# Computed redesign of a minibinder against a ThuA domain-containing protein

The surface covered by the binder combines two exposed β-strands with the helices beside them. The target is a ThuA domain-containing protein from Actinomycetes, and the binder is a 71-residue minibinder with one long helix and four strands. Nothing here was tested at the bench: the structures and the effects on binding are all computed.

Target sequence: MGAENNFAVDWTEDVTQLSSPSRLFRYNAVIFMSTTRDTLDDPAQTALRQYIRGGGGFVGIHNAFGTEYNWEWYEGLLGGANYYDHGRNQPGTVVTMGGRDVSTAGLPARWDFTDEWYNLVPFPSRVRILAKVDESTLPEGPTGGSGHPGHGRNHPVSWCQYYDGGRSWVTTLGHAVEAWTDTPMTGDGYFLRHVLGGIESAMGHSPFCQ

Starting binder sequence: PSREEAPVMLQAMLELALELGLEVEVEPTDDDGEYNLIFLVRRDPDGRRWEVLGVEIRENRVILFARRRRR

Predicted complex (target, then binder):
């Protein structure tokens, strides 16, 4: 890999950017990816809520679930849902739902993916389901480590909503690092295409979540 | 993600954002050997597009290796 045109991007463990609503409003979306514990302090929670209420976009990916369990507003942001447990990491078939959202554009009706398939409590409500997993394709079934039996024929993995003034696009998918390198050059690229569309959706693409 | 997984996932997200012509500010935190990845994205006001060549995480810094695309 060449080093030409290289530059460094610095960041800090200081979450003050999230704690300042005026700084957040400079951005079209906030993306939570792999957030693993209650990491937002009270100012950051307040700033995120104000940002969404002002029309900001939110993208939640995989470990955006399984956090902030004591923050009811955030559960609403996720679609009235949160992580409960998951089945084994295993191959399954994702079923792309109909509707008009750019995140499903160009996806086949059914595509293969490997994940640890989240079971959800609460179950998402008042959202548009964008993709589901077909539980009948899971060789080891949907049953989670804490005993959740799965969601039967209605097991969502991606959905969107308008929430509290803003746009929210979320997916439970994205466990394996291999999914993040599965491009059209190295595989089929459908997961990354889905996420790319989700970012576009949250950032203001129209139509949204129809 | 782990210290070994985070660079891969970070590179993938930065490539997606740059493909869309977005300006990205990354807010990673190390939480007991796991990284929290939070991205703040906005449209690049100059419309620049970049090709990501690689990403490394060193201490509390992300080092992005990128080349400006020509249209």
């Amino acid at each position: 890999m060449g080093a030409e045109n290289n530059f460094a991007v610095d960041w800090t463990e200081d979450v003050t950017q999230l704690s300042s609503p005026s700084r957040l409003f400079r951005y079209n979306a906030v993306i939570f990816m792999s957030t693993t514990r209650d990491t937002l302090d009270d100012p950051a929670q307040t700033a995120l809520r104000q940002y969404i209420r002002g029309g900001g976009g939110f993208v939640g990916i995989h470990n955006a679930f399984g956090t902030e369990y004591n923050w009811e507003w955030y559960e609403g942001l996720l679609g009235g849902a949160n992580y409960y447990d998951h089945g084994r990491n295993q191959p399954g078939t994702v079923v792309t739902m109909g509707g008009r959202d750019v995140s499903t554009a160009g996806l086949p009706a059914r595509w293969d993916f490997t994940d640890e398939w989240y079971n959800l409590v609460p179950f998402p409500s008042r959202v548009r389901i964008l993709a589901k997993v077909d539980e009948s394709t899971l060789p080891e079934g949907p049953t989670g480590g804490s005993g959740h039996p799965g969601h039967g024929r209605n097991h969502p993995v991606s959905w969107c909503q308008y929430y509290d003034g803003g746009r929210s696009w979320v997916t439970t998918l994205g466990h394996a690092v291999e999914a993040w390198t599965d491009t059209p050059m190295t595989g089929d690229g459908y997961f990354l295409r889905h996420v790319l569309g989700g970012i576009e959706s949250a950032m203001g693409h129209s139509p949204f979540c129809q | 993600p782990s210290r070994e997984e985070a660079p891969v996932m970070l590179q993938a997200m930065l490539e997606l954002a740059l493909e869309l012509g977005l300006e990205v500010e990354v807010e990673p935190t190390d939480d007991d050997g796991e990284y929290n990845l939070i991205f703040l994205v906005r449209r690049d006001p100059d419309g620049r597009r970049w090709e990501v060549l690689g990403v490394e995480i060193r201490e509390n810094r992300v080092i992005l290796f990128a080349r400006r695309r020509r249209r």

In the starting model, the binder's helix lay over a greasy patch formed by the target's Met33, Trp180, Leu192, Leu196 and Ile199. Binder strand 2 paired through its backbone with the target strand containing Asn28 to Met33. Binder strand 4 ran beside the target strand containing Asn5 to Asp10, where binder Arg61 formed a salt bridge with target Asp10. Each design below was compared with the running best at that point.

Design 1. The replacement was arginine 42 to tryptophan, in binder strand 2. Arg42 had lain against the target's Tyr27. With this replacement, the predicted hold of the binder on the target loosened greatly. The model found no dependable placement for the complex, so no new contacts can be described. A likely reason is that tryptophan lacks the positive charge and the flexible chain that arginine offered beside Tyr27. The starting design was retained.

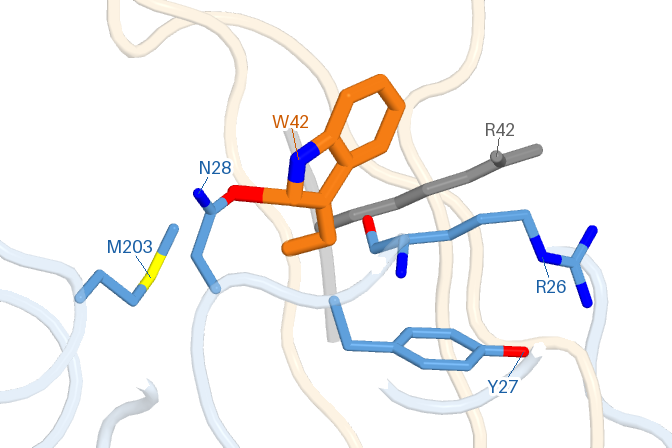
Arginine 42 to tryptophan on the binder, with the old side chain in gray, the new one in orange, and target residues Arg26, Tyr27, Asn28 and Met203 in blue. The close-ups each come from a single predicted structure, whose polar contacts are dashed; the text follows the consensus of the predictions, so the two can differ.

Design 2. Two replacements were made together: glutamate 27 to alanine in strand 1 and leucine 37 to asparagine in strand 2. Glu27 had touched target Gln17, while Leu37 had covered target Met33 and paired with its backbone. Versus the running best, the double variant was predicted to be a much weaker binder. Its placement on the target was again unreliable. Asparagine's polar side chain probably suited the greasy neighborhood of Met33 poorly, but the two effects were not separated. Neither replacement was carried forward.

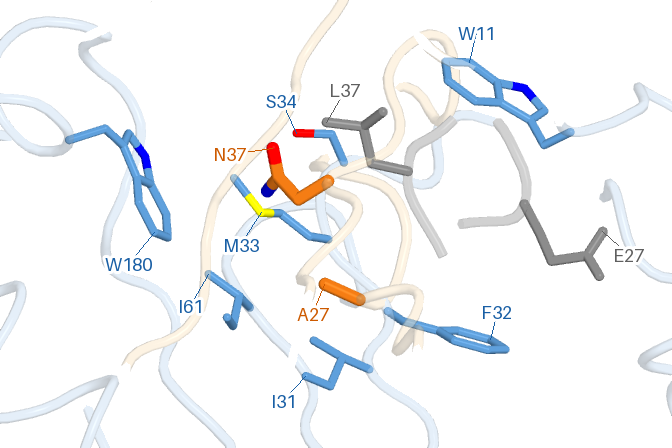
Leucine 37 to asparagine and glutamate 27 to alanine, laid onto the earlier design's pose, with target residues including Ile31, Met33 and Trp180.

Design 3. Asparagine 36 to proline, in strand 2, was combined with arginine 67 to lysine, in strand 4. The Asn36 side chain had hydrogen-bonded to both the backbone and the side chain of target Thr36, and had also touched Thr35. Arg67 had rested on target Asn5. In this double mutant, predicted target binding diminished. Pro36 still touched Thr35 but made no hydrogen bond, and Lys67 had only slight contact with Glu4 and Asn5. Proline's side chain has no polar group with which to replace asparagine's hydrogen bonds, a plausible part of the loss. The running best stayed as it was.

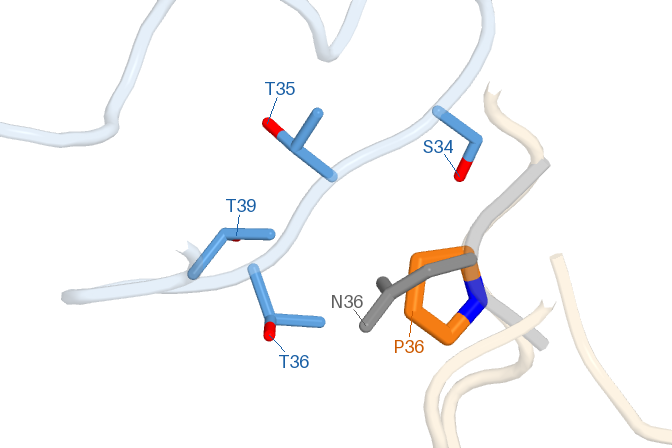
Asparagine 36 to proline, with target residues Ser34, Thr35, Thr36 and Thr39.

Design 4. The replacement was proline 28 to valine, in strand 1. Pro28 had made only slight contact with target Glu13. With valine there, this binder was predicted to grip the target far better. Val28 itself made only slight contact with Trp11 and Thr12. Elsewhere, Glu25 and Leu40 of the binder gained contact with target Gln17, and Asn36 with Thr36, while Met9 lost Val177 and Ile63 lost Ala8. Valine generally suits a strand better than proline, so the benefit may have come through the binder's own shape; the direct contacts do not explain its size. Valine 28 was carried forward.

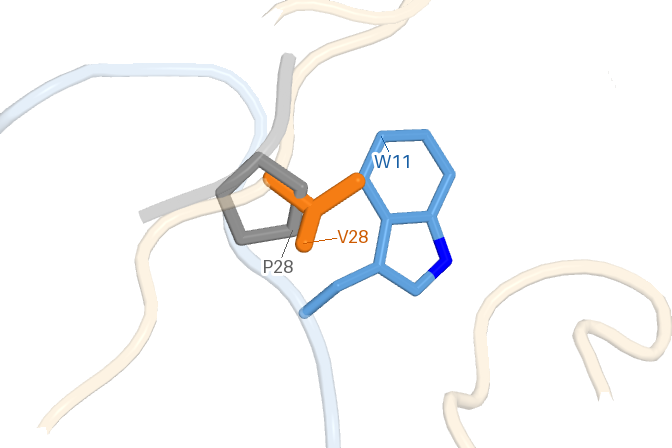
Proline 28 to valine, with target residue Trp11.

Design 5. Glutamate 27 to serine, in strand 1, was paired with phenylalanine 65 to leucine, in strand 4. Glu27 now touched target Val15 and Gln17, and its side chain hydrogen-bonded to the backbone of Gln17. Phe65 had lain on target Asn6. In comparison to the running best, the binder carrying both replacements showed about the same predicted affinity. Ser27 had only slight contact with Asp14 and Val15, while Leu65 stayed on Asn6. A new salt bridge between binder Glu25 and target Arg23 may have offset the shorter side chain at position 27. The running best was unchanged.

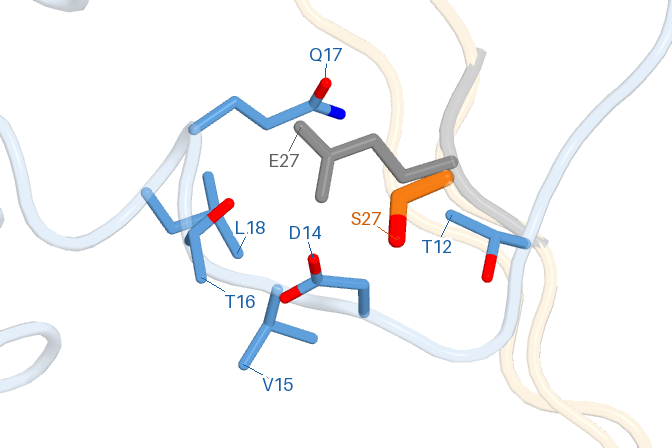
Glutamate 27 to serine, with target residues including Asp14, Val15 and Gln17.

Design 6. Three replacements were combined: methionine 13 to arginine and leucine 16 to valine in the helix, and glutamate 27 to glutamine in strand 1. Met13 had sat among target Ile31, Met33, Trp180 and Ile199; Leu16 had covered Leu192, Val195 and Leu196; Glu27 had held Val15 and Gln17. With all three, the predicted hold of the binder on the target loosened greatly. Arg13 hydrogen-bonded to the backbone of Met33 and Gly174 but no longer touched Ile31 or Ile199. Val16 kept Leu196 and reached Trp180, and Gln27 moved to Leu18. A charged side chain in a greasy patch is a likely cost, though the three were not tested apart. None was kept.

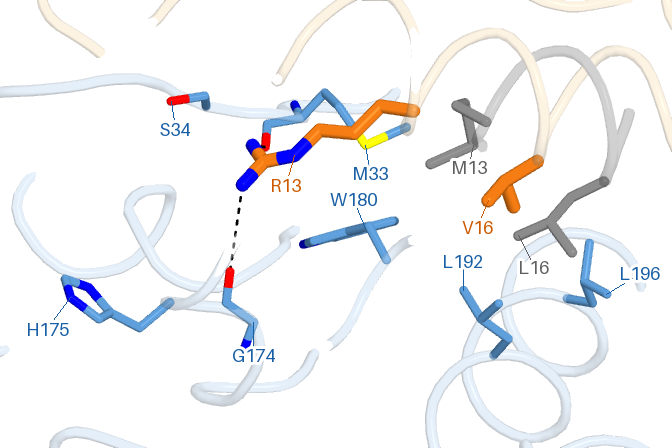
Methionine 13 to arginine and leucine 16 to valine, with target residues including Met33, Gly174, Trp180 and Leu196.

Design 7. Glutamate 27 to arginine, in strand 1, was joined with leucine 64 to tyrosine, in strand 4. Glu27 had its contacts with Val15 and Gln17, and Leu64 both touched target Phe7 and paired with its backbone. Versus the running best, the double variant was predicted to be an equally good binder. Arg27 hydrogen-bonded to Gln17 but sat near the like-charged Arg23 of the target; Tyr64 touched Phe7 and Val9. The new hydrogen bond may have balanced the charge repulsion. The running best was not replaced.

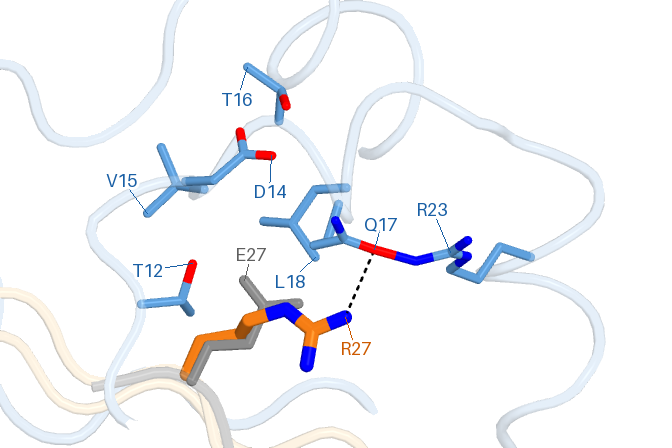
Glutamate 27 to arginine, with target residues including Val15, Gln17 and Arg23.

Design 8. Methionine 13 to tryptophan was made alone in the helix, where Met13 touched target Ile31, Met33, Trp180 and Ile199. In this mutant, predicted target binding was greatly diminished. Trp13 touched the same four residues, but its neighbors shifted: Met9 lost Met33, Leu16 lost Val195 and Glu19 lost Leu196. The larger, stiffer side chain probably crowded the helix. Methionine 13 was retained.

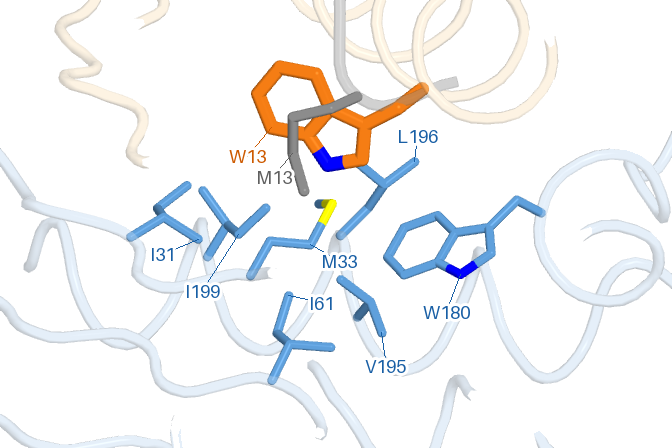
Methionine 13 to tryptophan, with target residues including Ile31, Met33, Trp180 and Ile199.

Design 9. Valine 41 to isoleucine, in strand 2, was combined with glutamate 59 to aspartate, in a loop. Val41 had touched target Ala29, Ile31 and Met203 and paired with the backbone of Asn28 and Ala29; Glu59 had only brushed Trp11. With both replacements, this binder was predicted to grip the target worse. Ile41 kept every contact, and Asp59 had no steady one. Losses appeared elsewhere, including Met13 from Ile199 and Leu64 from Phe7. The local contacts do not explain the result. Both replacements were dropped.

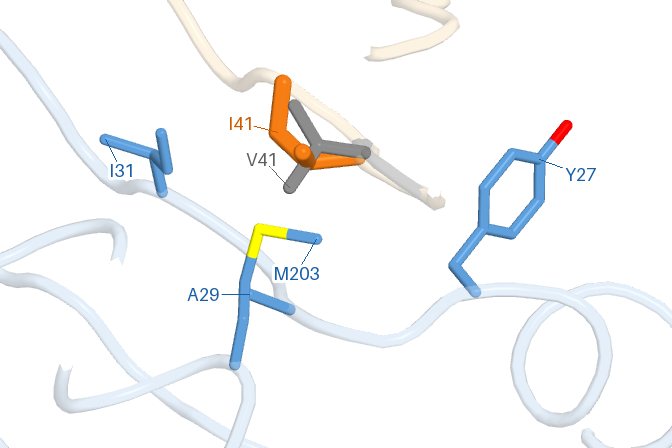
Valine 41 to isoleucine, with target residues Tyr27, Ala29, Ile31 and Met203.

Design 10. Phenylalanine 39 to tryptophan and arginine 42 to glycine, both in strand 2, accompanied glutamate 59 to tryptophan in the loop. Phe39 had covered target Ile31 and Met33 and paired with the backbone of Ile31; Arg42 had touched Tyr27, and Glu59 had brushed Trp11. In comparison to the running best, the triple variant showed a large predicted loss of affinity for the target. No trustworthy placement emerged. Glycine removed the whole arginine side chain from Tyr27, a plausible contribution, but the share of each replacement is unknown. The running best stood.

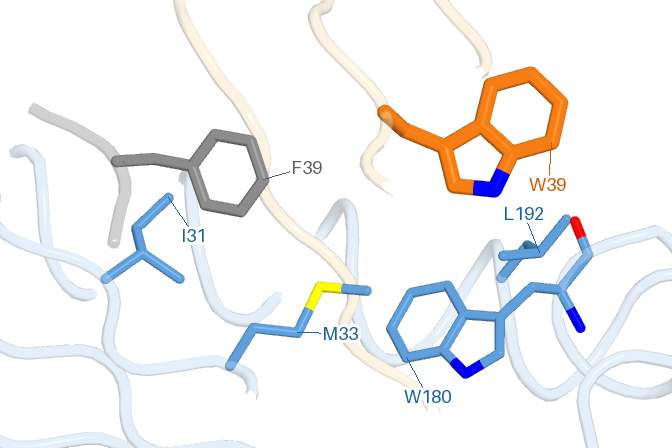
Phenylalanine 39 to tryptophan, laid onto the earlier design's pose, with target residues Ile31, Met33, Trp180 and Leu192.

Design 11. Leucine 20 to tryptophan, near the end of the helix, was paired with tryptophan 50 to asparagine, in strand 3. Leu20 had touched target Leu196, Ile199 and Glu200, and Trp50 had lain on Asn5 and Phe7. With both replacements, the predicted hold of the binder on the target loosened. Trp20 kept only Leu196, and Asn50 had no steady contact. The small, polar asparagine probably could not replace tryptophan's broad greasy face, although Trp20 may also have contributed. Neither was adopted.

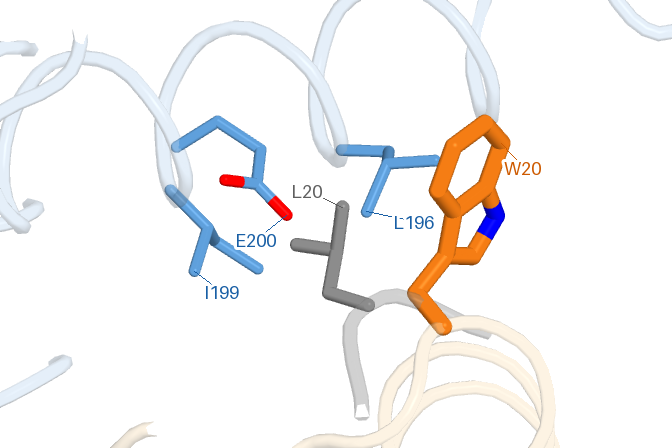
Leucine 20 to tryptophan, with target residues Leu196, Ile199 and Glu200.

Design 12. Glutamate 23 to phenylalanine, in strand 1, was joined with leucine 64 to alanine, in strand 4. Glu23 had no steady contact with the target, while Leu64 had touched Phe7 and paired with its backbone. Versus the running best, the double variant was predicted to be the stronger binder. Phe23 lay against target Tyr27, and Ala64 touched Trp11, as did binder Leu14. The new aromatic contact with Tyr27 may have helped, but the pair was not separated. Both replacements were carried forward.

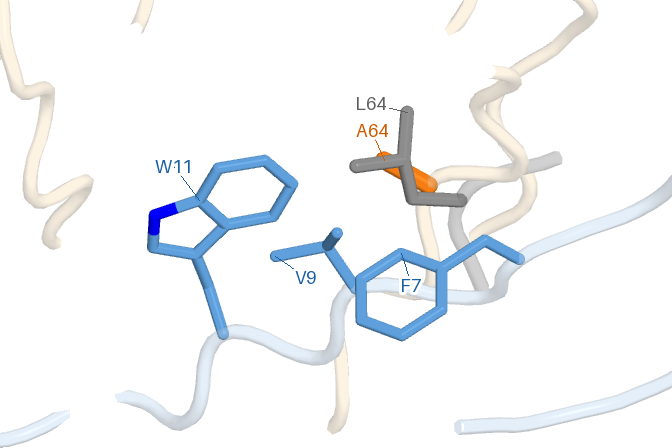
Leucine 64 to alanine, with target residues Phe7, Val9 and Trp11.

Design 13. The replacement was alanine 66 to isoleucine, in strand 4. Ala66 had paired with the backbone of target Phe7. In this mutant, predicted target binding was broadly preserved. Ile66 made only slight contact with Asn5 and Asn6, and binder Leu14 and Ala64 lost Trp11. The greater greasy bulk evidently found no firm partner, which may be why it brought no gain. Alanine 66 was retained.

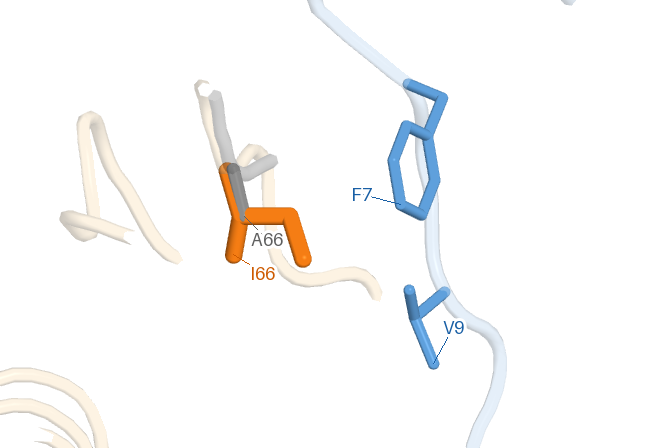
Alanine 66 to isoleucine, with target residues Phe7 and Val9.

Design 14. Arginine 42 to isoleucine, in strand 2, was combined with asparagine 60 to phenylalanine, in a loop. Arg42 had touched target Tyr27, and Asn60 had only brushed Glu13. With both replacements, this binder was predicted to grip the target far worse. The model could not place the complex dependably. Isoleucine lacks arginine's charge and reach, a likely factor, though Phe60 cannot be excluded. The running best remained in place.

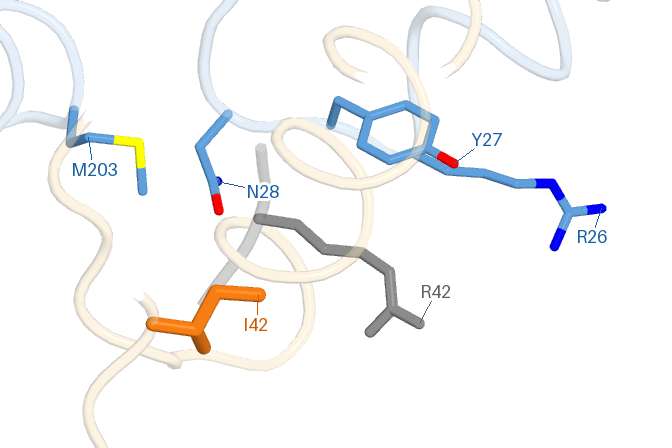
Arginine 42 to isoleucine, laid onto the earlier design's pose, with target residues Arg26, Tyr27, Asn28 and Met203.

Design 15. Three replacements were made: phenylalanine 39 to alanine in strand 2, and phenylalanine 65 to arginine and alanine 66 to leucine in strand 4. Phe39 had touched target Ile31 and Met33 and paired with the backbone of Ile31. Phe65 had brushed Phe7, and Ala66 had paired with the backbone of Phe7. In comparison to the running best, the triple variant showed a predicted gain in affinity for the target. Ala39 kept Ile31 and its pairing but gave up Met33, which binder Leu10 now touched. Arg65 made only slight contact, while Leu66 lay on Phe7 and paired with the backbone of Asn5. The greasy contact between Leu66 and Phe7 is one plausible source of the gain, though no replacement was isolated. All three were carried forward.

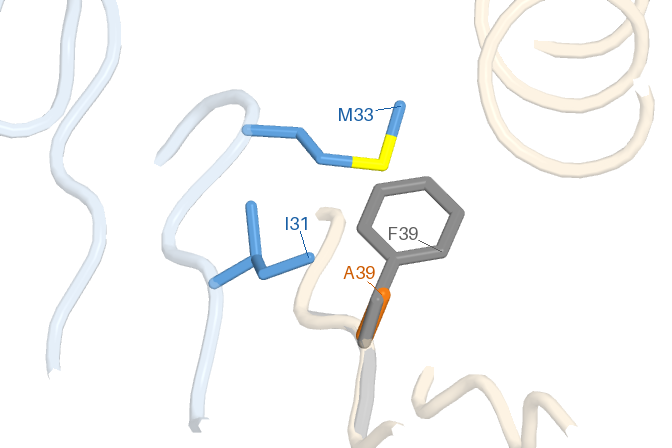
Phenylalanine 39 to alanine, with target residues Ile31 and Met33.

Design 15 was therefore the overall best, predicted to bind far better than the starting design. It carried valine 28, phenylalanine 23, alanine 64, alanine 39, arginine 65 and leucine 66.

Final binder sequence: PSREEAPVMLQAMLELALELGLFVEVEVTDDDGEYNLIALVRRDPDGRRWEVLGVEIRENRVIARLRRRRR

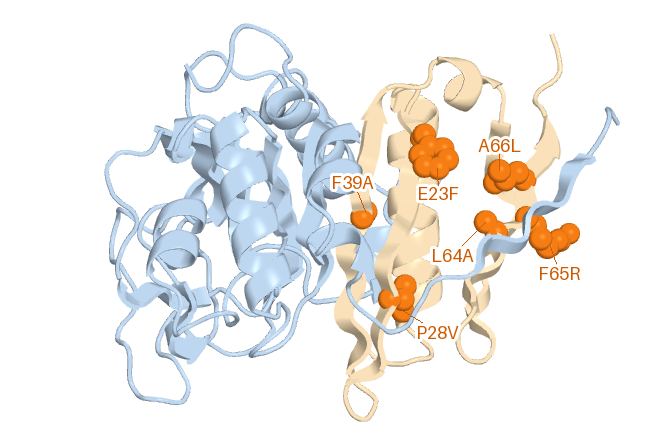
The whole final complex, with the target in pale blue, the binder in pale orange, and the side chains that differ from the start as orange spheres.

The predictions favor a binder whose helix presents fitted, greasy side chains to the target's Met33, Trp180, Leu196 and Ile199. Position 13 appears to want methionine: tryptophan alone was costly there, and arginine was part of a poor combination. Leucines at 16 and 20 fill the same patch, but their replacements were never tested alone.

Along strand 2, the pairing with target residues Asn28 to Met33 is worth keeping. Arginine at 42 is strongly favored beside Tyr27; tryptophan alone failed in the model, as did combinations containing glycine or isoleucine. Asparagine 36 offers hydrogen bonds to Thr36 that proline cannot supply. Position 39 accepted alanine within an improved combination, so a large side chain is not required there.

In strand 1, valine at 28 has the clearest support, and an aromatic residue at 23 may help by meeting Tyr27. Position 27 is more forgiving: serine and arginine each appeared in combinations that held steady. On strand 4, alanine at 64 and leucine at 66 belong to improved combinations, while isoleucine at 66 brought no gain. Arginine 61, facing Asp10, was never varied. The predictions advise most clearly against bulk at position 13 and against losing the arginine at position 42; they also caution against polar replacements in the greasy contacts, with less certainty because those were tested only in combination.